Fitting a nanobody to a muconolactone isomerase domain

A tyrosine on one of the target's helices lay at the heart of this binding site, with a nanobody's CDR3 loop resting against it. The target was a muconolactone isomerase domain-containing protein from Bacteroidota.

Target sequence: MMKDIYLVHITLPDVFTPKFYALIPPHRNKINELLEQGVIRSYSLDMERKNIWVFIEGISEQEVMDILSTFPIIKEVKVNITELAYFDSAPINFPDLIMN

Starting nanobody: QVQLVESGGGMVQPGGSLRLSCAASGFTFSDYIMAWVRRAPGKGPEWVSTILQDPDDTYYADSVKGRFTISRDNAKNTLYLQMNSLKPEDTALYYCARMDIEKVDFGGLSGFYWGQGTQVTVSS

Predicted complex (target, then binder):
Amino acid sequence: MMKDIYLVHITLPDVFTPKFYALIPPHRNKINELLEQGVIRSYSLDMERKNIWVFIEGISEQEVMDILSTFPIIKEVKVNITELAYFDSAPINFPDLIMN
Amino acid sequence: QVQLVESGGGMVQPGGSLRLSCAASGFTFSDYIMAWVRRAPGKGPEWVSTILQDPDDTYYADSVKGRFTISRDNAKNTLYLQMNSLKPEDTALYYCARMDIEKVDFGGLSGFYWGQGTQVTVSS
Repeated sequence: MMKDIYLVHITLPDVFTPKFYALIPPHRNKINELLEQGVIRSYSLDMERKNIWVFIEGISEQEVMDILSTFPIIKEVKVNITELAYFDSAPINFPDLIMN
Repeated sequence: QVQLVESGGGMVQPGGSLRLSCAASGFTFSDYIMAWVRRAPGKGPEWVSTILQDPDDTYYADSVKGRFTISRDNAKNTLYLQMNSLKPEDTALYYCARMDIEKVDFGGLSGFYWGQGTQVTVSS
């Protein structure tokens, strides 16, 4: 089945409690797993630590919701899911290595 | 000055157990969220476990749940990690870490103050 790309906007709590801070490392662990698998295409946080934007692959919005349900922070945040008709990104630019 | 000194690492066979300790000094240990992080050869740091100021509040990476137990003794300024049923993939340098909440973000394990680590090697 062909997979589509979804933009997920995560709104973080206004105030981080100690318990919320403790969820951040396991949450990053989950994000790293999904990045390695190619399920998450990108993951970003704004400078004020209020918003996260995630591009997620899925065959349906339900599959994306199932993935989001595994996020350790899920019960503490608000999410909005938008199915994208189009997703394009620039290649990763690496510094040129000196080849011998 | 702030110091975190890990100990208790070593070589063990698969299925074995080790208990890591971390002696903390230079700050009010009981005020801080503490964690264990590990780095396997050729890999970046991986979060293992977190314990809140309340010692009953603990969190674990999926890869270690049911095998590892984090604990703390606030009177002794010491963090512990009991590691049971060890696997070769647990081989890593294990760091004691203090969470500096003002610096924590979602971009990795930034915002932690690290110890020097103790080596755990699991092999036949």

All structures and binding changes here were computed from predicted interfaces, not measured. Residues are numbered sequentially along each chain, without an antibody numbering scheme.

That tyrosine, the target's Tyr21, met the binder's Met99, Ile101 and Val104. Further along CDR3, Phe106 sat in a largely hydrophobic pocket formed by target residues Leu12, Phe16, Phe20, Ile24, His27, Leu45 and Ile52, and made a backbone hydrogen bond to the target's Arg28. CDR1, CDR2 and the framework covered the target's helical surface from Pro18 to Pro26. Each candidate was built on the best design so far.

Relative to the starting design, E102R weakened the predicted association with the target. The binder's Glu102, in CDR3, only grazed the target's Arg49, as did the new arginine. Placing a positive charge near another may have been unfavorable even without close contact.

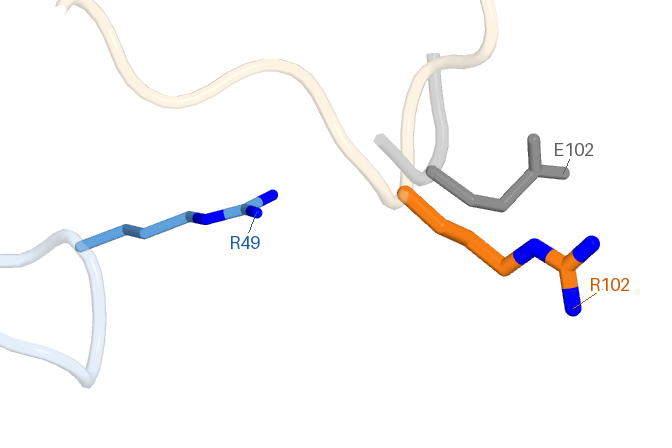
E102R beside the target's Arg49, with the old side chain in gray, the new one in orange and the target in blue. Only one of the repeated predictions is pictured each time, with dashes for its possible hydrogen bonds; the text counts only contacts that most of the models share.

The E102D variant was predicted to bind about as tightly as the starting design, which stayed in place. Aspartate preserved the negative charge near the target's Arg49, consistent with charge mattering more than length here. Elsewhere, the binder's Ile101 gained a backbone hydrogen bond to Arg49, while Val104 lost its packing against the target's Tyr21.

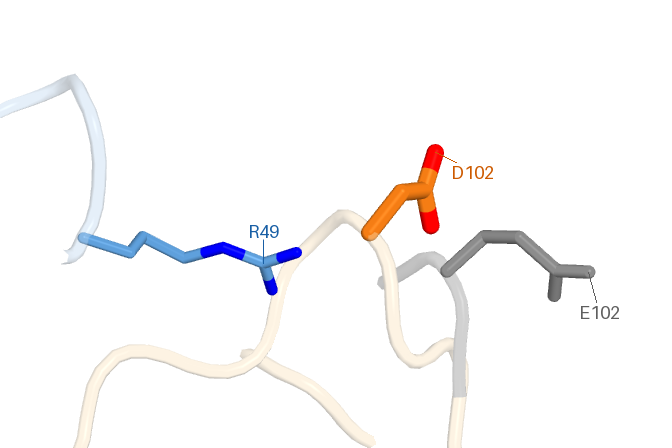
E102D beside the target's Arg49.

For predicted binding, F106T + G108I was detrimental. The complex could not be modelled reliably, so the new contacts were unknown. Threonine is probably too small and polar to replace the ring in the pocket, though isoleucine could also have crowded the loop near the target's Arg28.

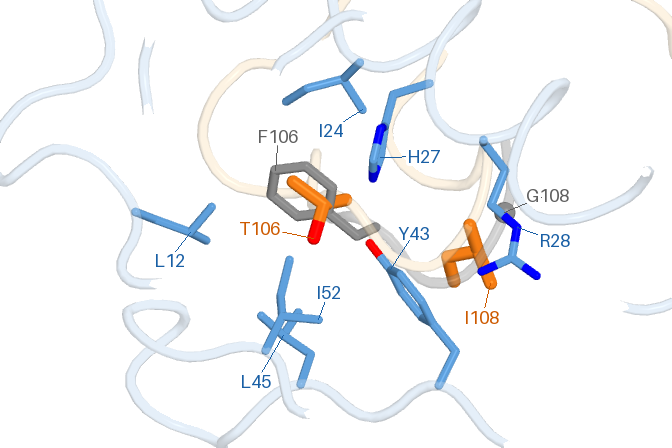
F106T + G108I with target residues including Leu12, Ile24, Arg28 and Leu45.

Compared with the starting design, T50V + F112L weakened the modelled association. The binder's Thr50, in CDR2, had rested on the target's Ala22, and Phe112, in CDR3, on its Pro25. No dependable structure emerged. Aromatic rings stack well on proline, so losing one was a plausible cost, but it could not be separated from the loss of the threonine hydroxyl.

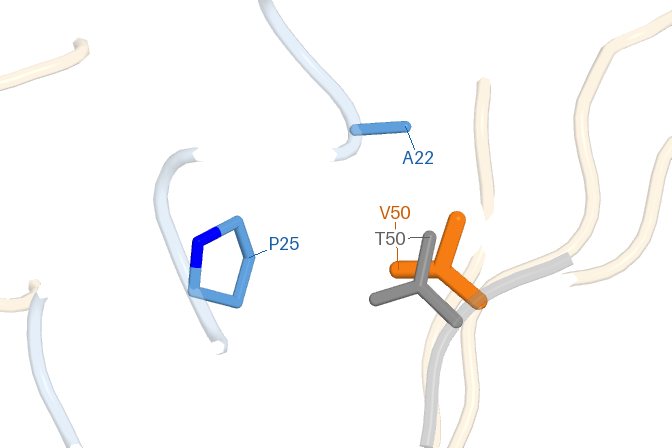
T50V with the target's Ala22 and Pro25.

The T50Y + F106Y variant was predicted to bind far less tightly than the starting design. Its placement on the target was uncertain. Tyrosine might have been too bulky against the target's Ala22, and at binder position 106 it would have brought a hydroxyl into mostly nonpolar surroundings.

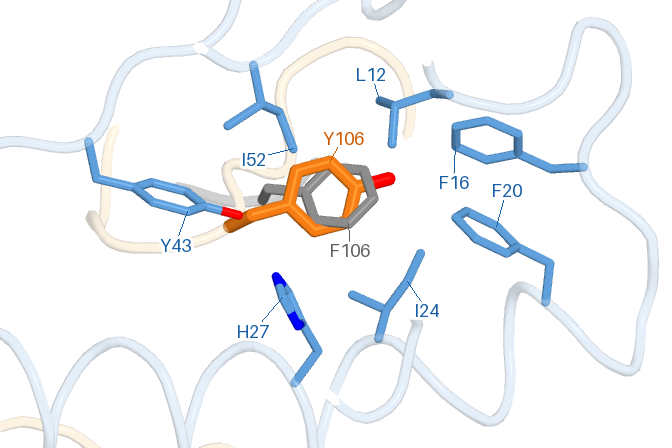
F106Y with target residues including Leu12, Phe16, Phe20 and His27.

As far as computed binding went, L109I was neutral, and it was not kept. The binder's Leu109, in CDR3, only brushed the target's Pro25, and isoleucine made no lasting contact. There was apparently little to lose at this peripheral position.

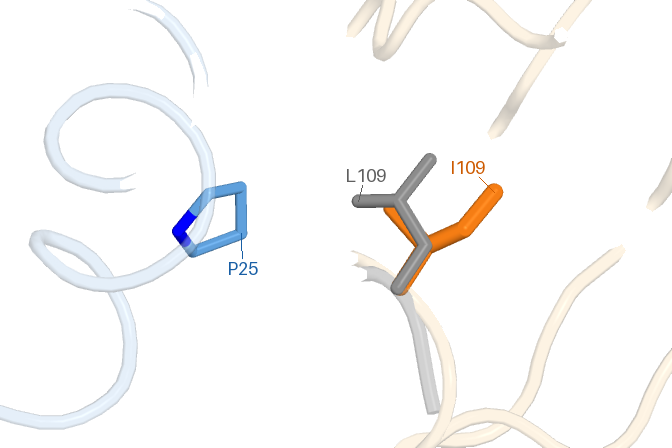
L109I near the target's Pro25.

Relative to the starting design, V104P + F106W weakened the predicted association. The binder's Val104 had packed against the target's Tyr21 and Ile24 and made a backbone hydrogen bond to its Arg49. Proline restricts the backbone and lacks an amide hydrogen, while tryptophan needs more room than phenylalanine. Without a trustworthy model of the complex, either remained a possible cause.

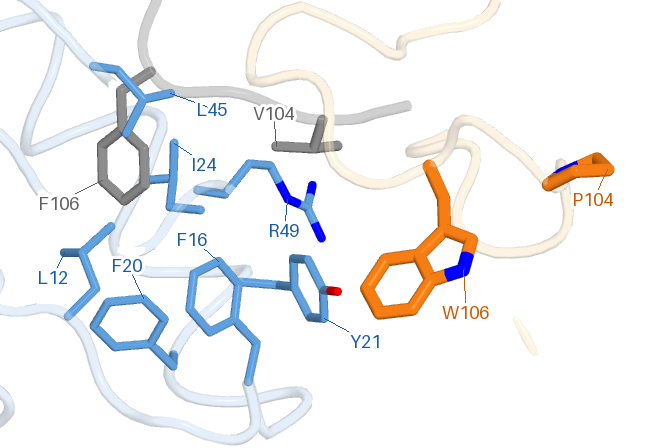
V104P + F106W laid onto the earlier design's pose, with target residues including Phe16, Tyr21, Ile24 and Arg49.

The G108D variant was predicted to bind more tightly than the starting design. Glycine at this CDR3 position had only skimmed the target's Arg28, whereas aspartate formed a hydrogen bond to the target's Asn32. A carboxylate is a good partner for an asparagine amide, and this added link probably explained the gain. G108D was carried forward into the best design so far.

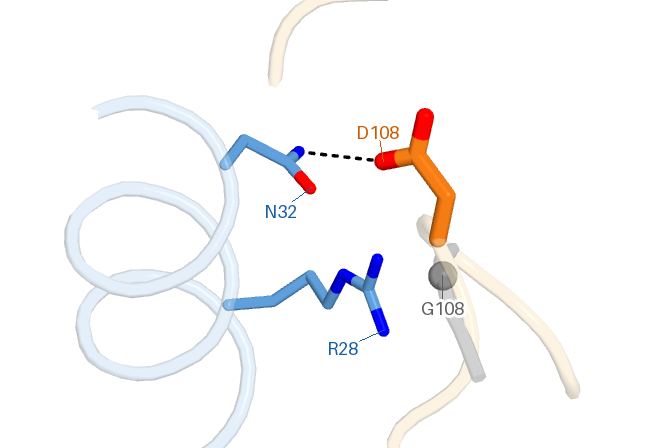
G108D with the target's Arg28 and Asn32.

On that new background, V104W + G107D was strongly detrimental to predicted binding. Tryptophan lay against the target's Tyr21, Ile24 and Pro25, but valine's backbone hydrogen bond to the target's Arg49 was gone. The binder's Asp107, like the glycine before it, hardly reached the target's Arg28, while Asp105 gained a salt bridge to Arg49. The added contacts may not have made up for a disturbed loop backbone.

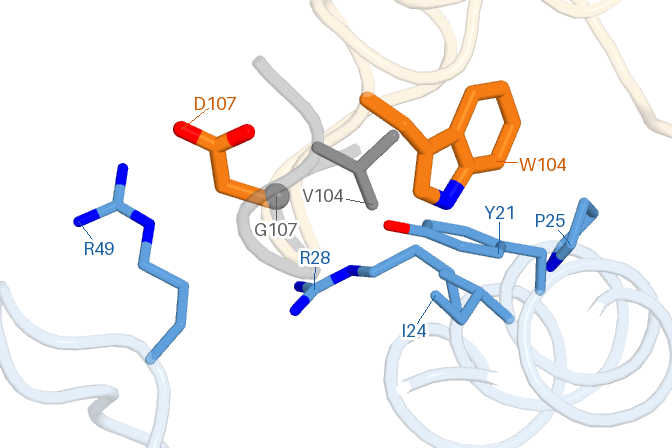
V104W + G107D with the target's Tyr21, Ile24, Pro25, Arg28 and Arg49.

Relative to the best design so far, T50G + G107P weakened the computed association. Binder position 50 lost its faint contact with the target's Pro25, and the new proline only grazed the target's Arg28 and Leu45. The binder gained a backbone hydrogen bond from Trp47 to target Asn29, packing from Tyr59 to target Leu23, and a salt bridge from Asp105 to target Arg49. However, Val104 and Asp108 lost their hydrogen bonds, which perhaps mattered more.

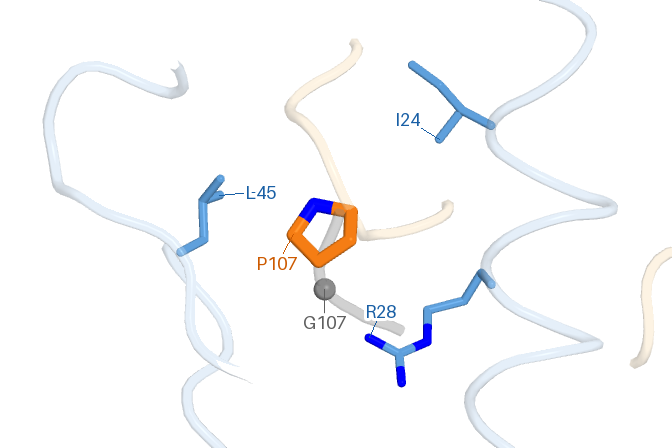
G107P with the target's Ile24, Arg28 and Leu45.

The M99Q + I101L variant was predicted to bind far less tightly than the best design so far. Both original CDR3 residues had leaned on the target's Tyr21, and Ile101 also made a backbone hydrogen bond to its Arg49. The new arrangement could not be established, but a more polar glutamine or a differently branched leucine might have spoiled the fit around the tyrosine.

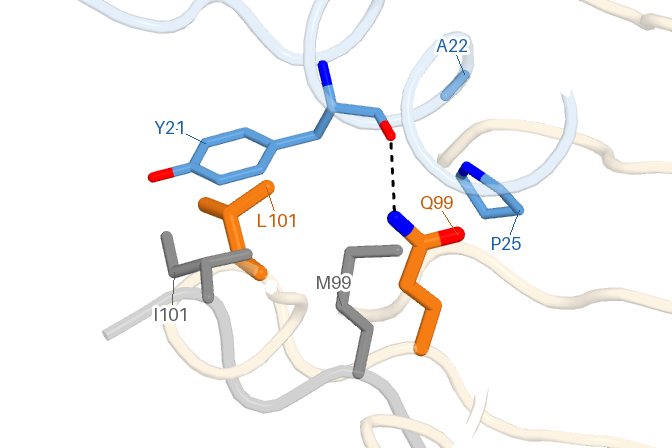
M99Q + I101L with the target's Tyr21, Ala22 and Pro25.

For modelled binding, F106H was strongly detrimental. No reliable structure was obtained, but this single substitution tied the loss to binder position 106. Histidine's ring is smaller and more polar than phenylalanine's, and probably made a poor match for the target pocket's leucines, isoleucines and phenylalanines.

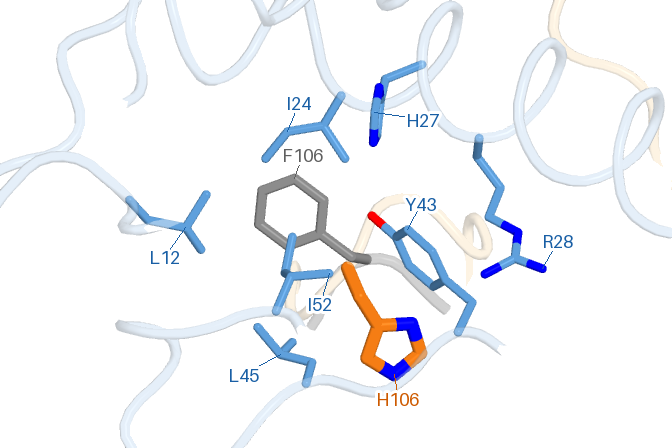
F106H with target residues including Leu12, Ile24, His27 and Ile52.

Compared with the best design so far, F106L + G107K greatly weakened the predicted association. The binding geometry was again unresolved. Leucine is hydrophobic but lacks a broad, flat ring, and lysine would have put a positive charge near the target's Arg28. Either or both could have contributed.

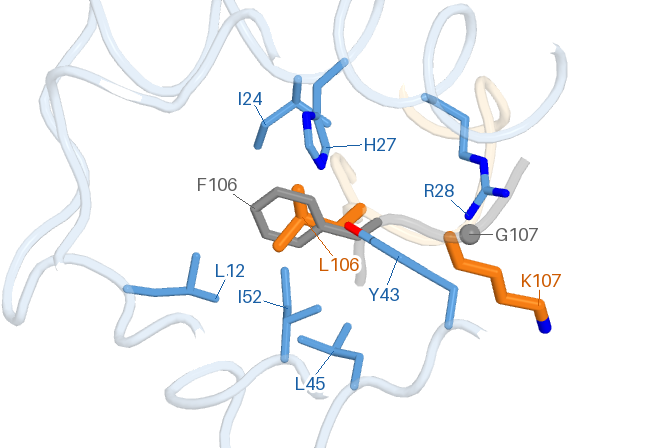
F106L + G107K with target residues including Ile24, His27, Arg28 and Leu45.

The D57Y + I101E variant was predicted to bind more tightly than the best design so far. In CDR2, Asp57 had scarcely met the target's Lys19, whereas tyrosine packed against it, as aromatic rings often do with lysine. The binder's Glu101 kept isoleucine's contact with the target's Tyr21 and its backbone hydrogen bond to Arg49, whose charge may have suited an acidic neighbor. Neither substitution could be credited alone, and both were carried forward with G108D.

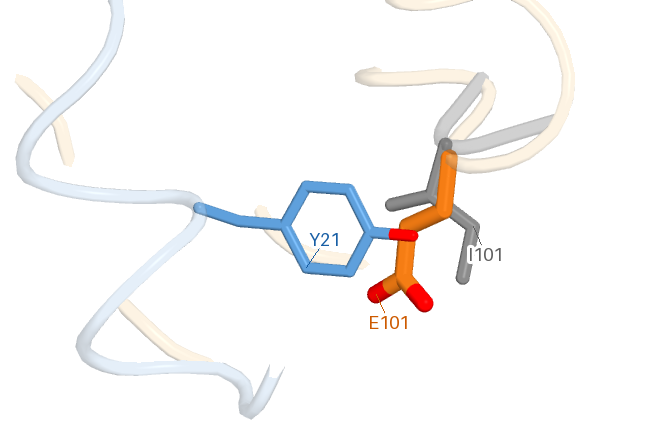
I101E beside the target's Tyr21.

As far as predicted binding went, E101I + V104P was strongly detrimental. The restored isoleucine still lay against the target's Tyr21, but its backbone hydrogen bond moved there from Arg49. Proline contacted the target's Phe16, Tyr21 and Arg49, giving up valine's packing with Ile24 and its hydrogen bond. The binder's Leu52 and Tyr57 also left target Lys19, and Asp108 lost its bond to target Asn32, suggesting a shift across the interface.

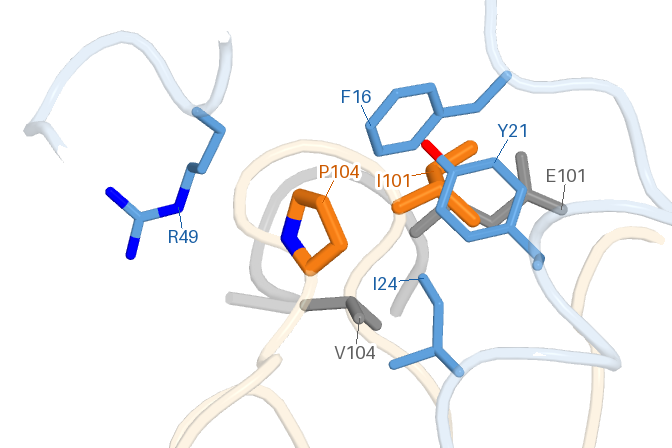
E101I + V104P with the target's Phe16, Tyr21, Ile24 and Arg49.

Relative to the best design so far, F106W greatly weakened the computed association. Tryptophan retained all of phenylalanine's pocket contacts and even reached the target's Ile73. Yet the binder's Glu101 and Asp108 lost their hydrogen bonds to the target's Arg49 and Asn32. The larger ring seemed to fit only at the expense of the surrounding loop.

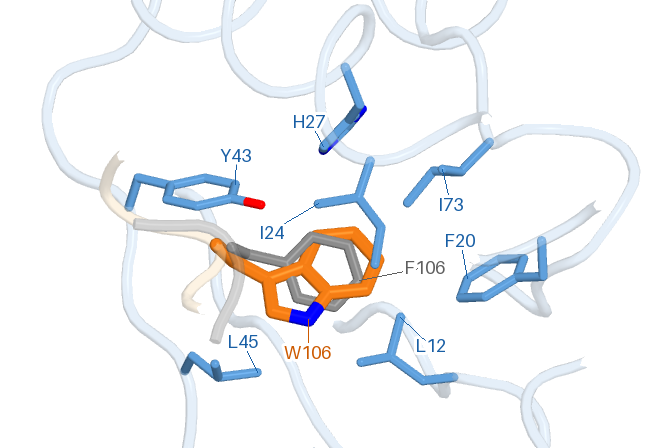
F106W with target residues including Leu12, Phe20, Leu45 and Ile73.

The L52T + D105N variant was predicted to bind more tightly than the best design so far, and both substitutions were kept. In CDR2, Leu52 had touched the target's Pro18 and Lys19, while threonine retained only Pro18. The binder's Thr50 now packed against target Ala22, and Tyr59 against target Leu23 and Pro26, so the smaller residue may have let its neighbors settle onto the helix. In CDR3, Asn105 merely brushed the target's Leu45, as aspartate had, leaving its contribution unclear.

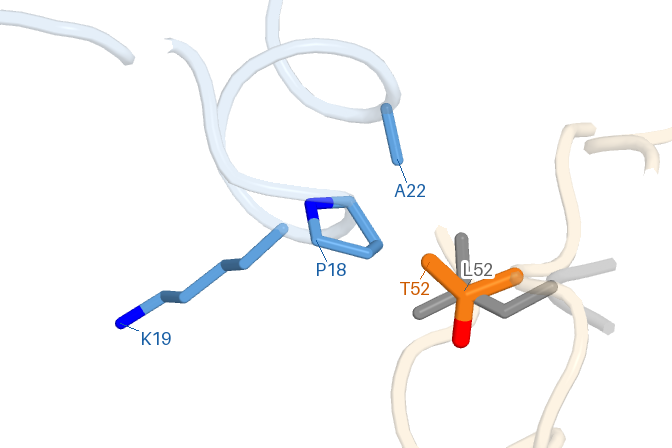
L52T with the target's Pro18, Lys19 and Ala22.

The best design overall carried L52T + D57Y + I101E + D105N + G108D. It was predicted to bind far better than the starting nanobody, with a confidently modelled interface.

Final nanobody: QVQLVESGGGMVQPGGSLRLSCAASGFTFSDYIMAWVRRAPGKGPEWVSTITQDPDYTYYADSVKGRFTISRDNAKNTLYLQMNSLKPEDTALYYCARMDEEKVNFGDLSGFYWGQGTQVTVSS

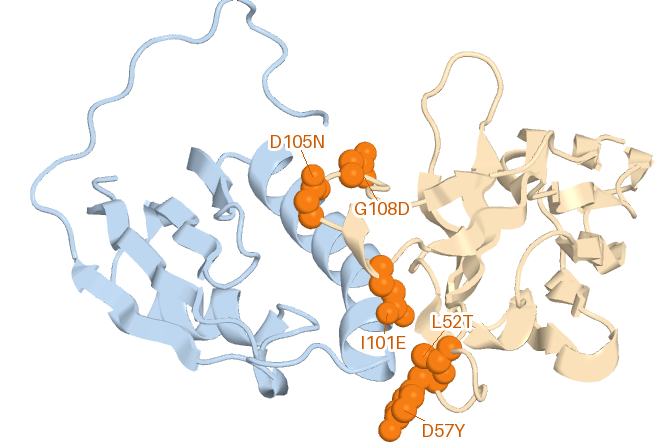
The final complex, with the target in pale blue, the binder in pale orange and the side chains that differ from the start as orange spheres.

For this target, the predictions favored phenylalanine at binder position 106, filling the hydrophobic pocket. Every candidate that replaced it fared worse, although only histidine and tryptophan were tested alone. Around that anchor, they favored Met99 and Glu101 against the target's Tyr21, a compact valine at 104 against its Ile24, backbone hydrogen bonds from 101 and 104 to its Arg49, and aspartate at 108 to reach its Asn32.

Along the helical surface, the favored binder used small threonines at 50 and 52 among aromatic side chains: Tyr57 on the target's Lys19, and Trp47, Tyr59 and Phe112 around its Pro25 and Pro26. The predictions argued against a positive charge at binder position 102 and, less directly, against proline or tryptophan at 104. They also cautioned against adding contacts at the cost of CDR3's hydrogen bonds to the target's Arg49 and Asn32.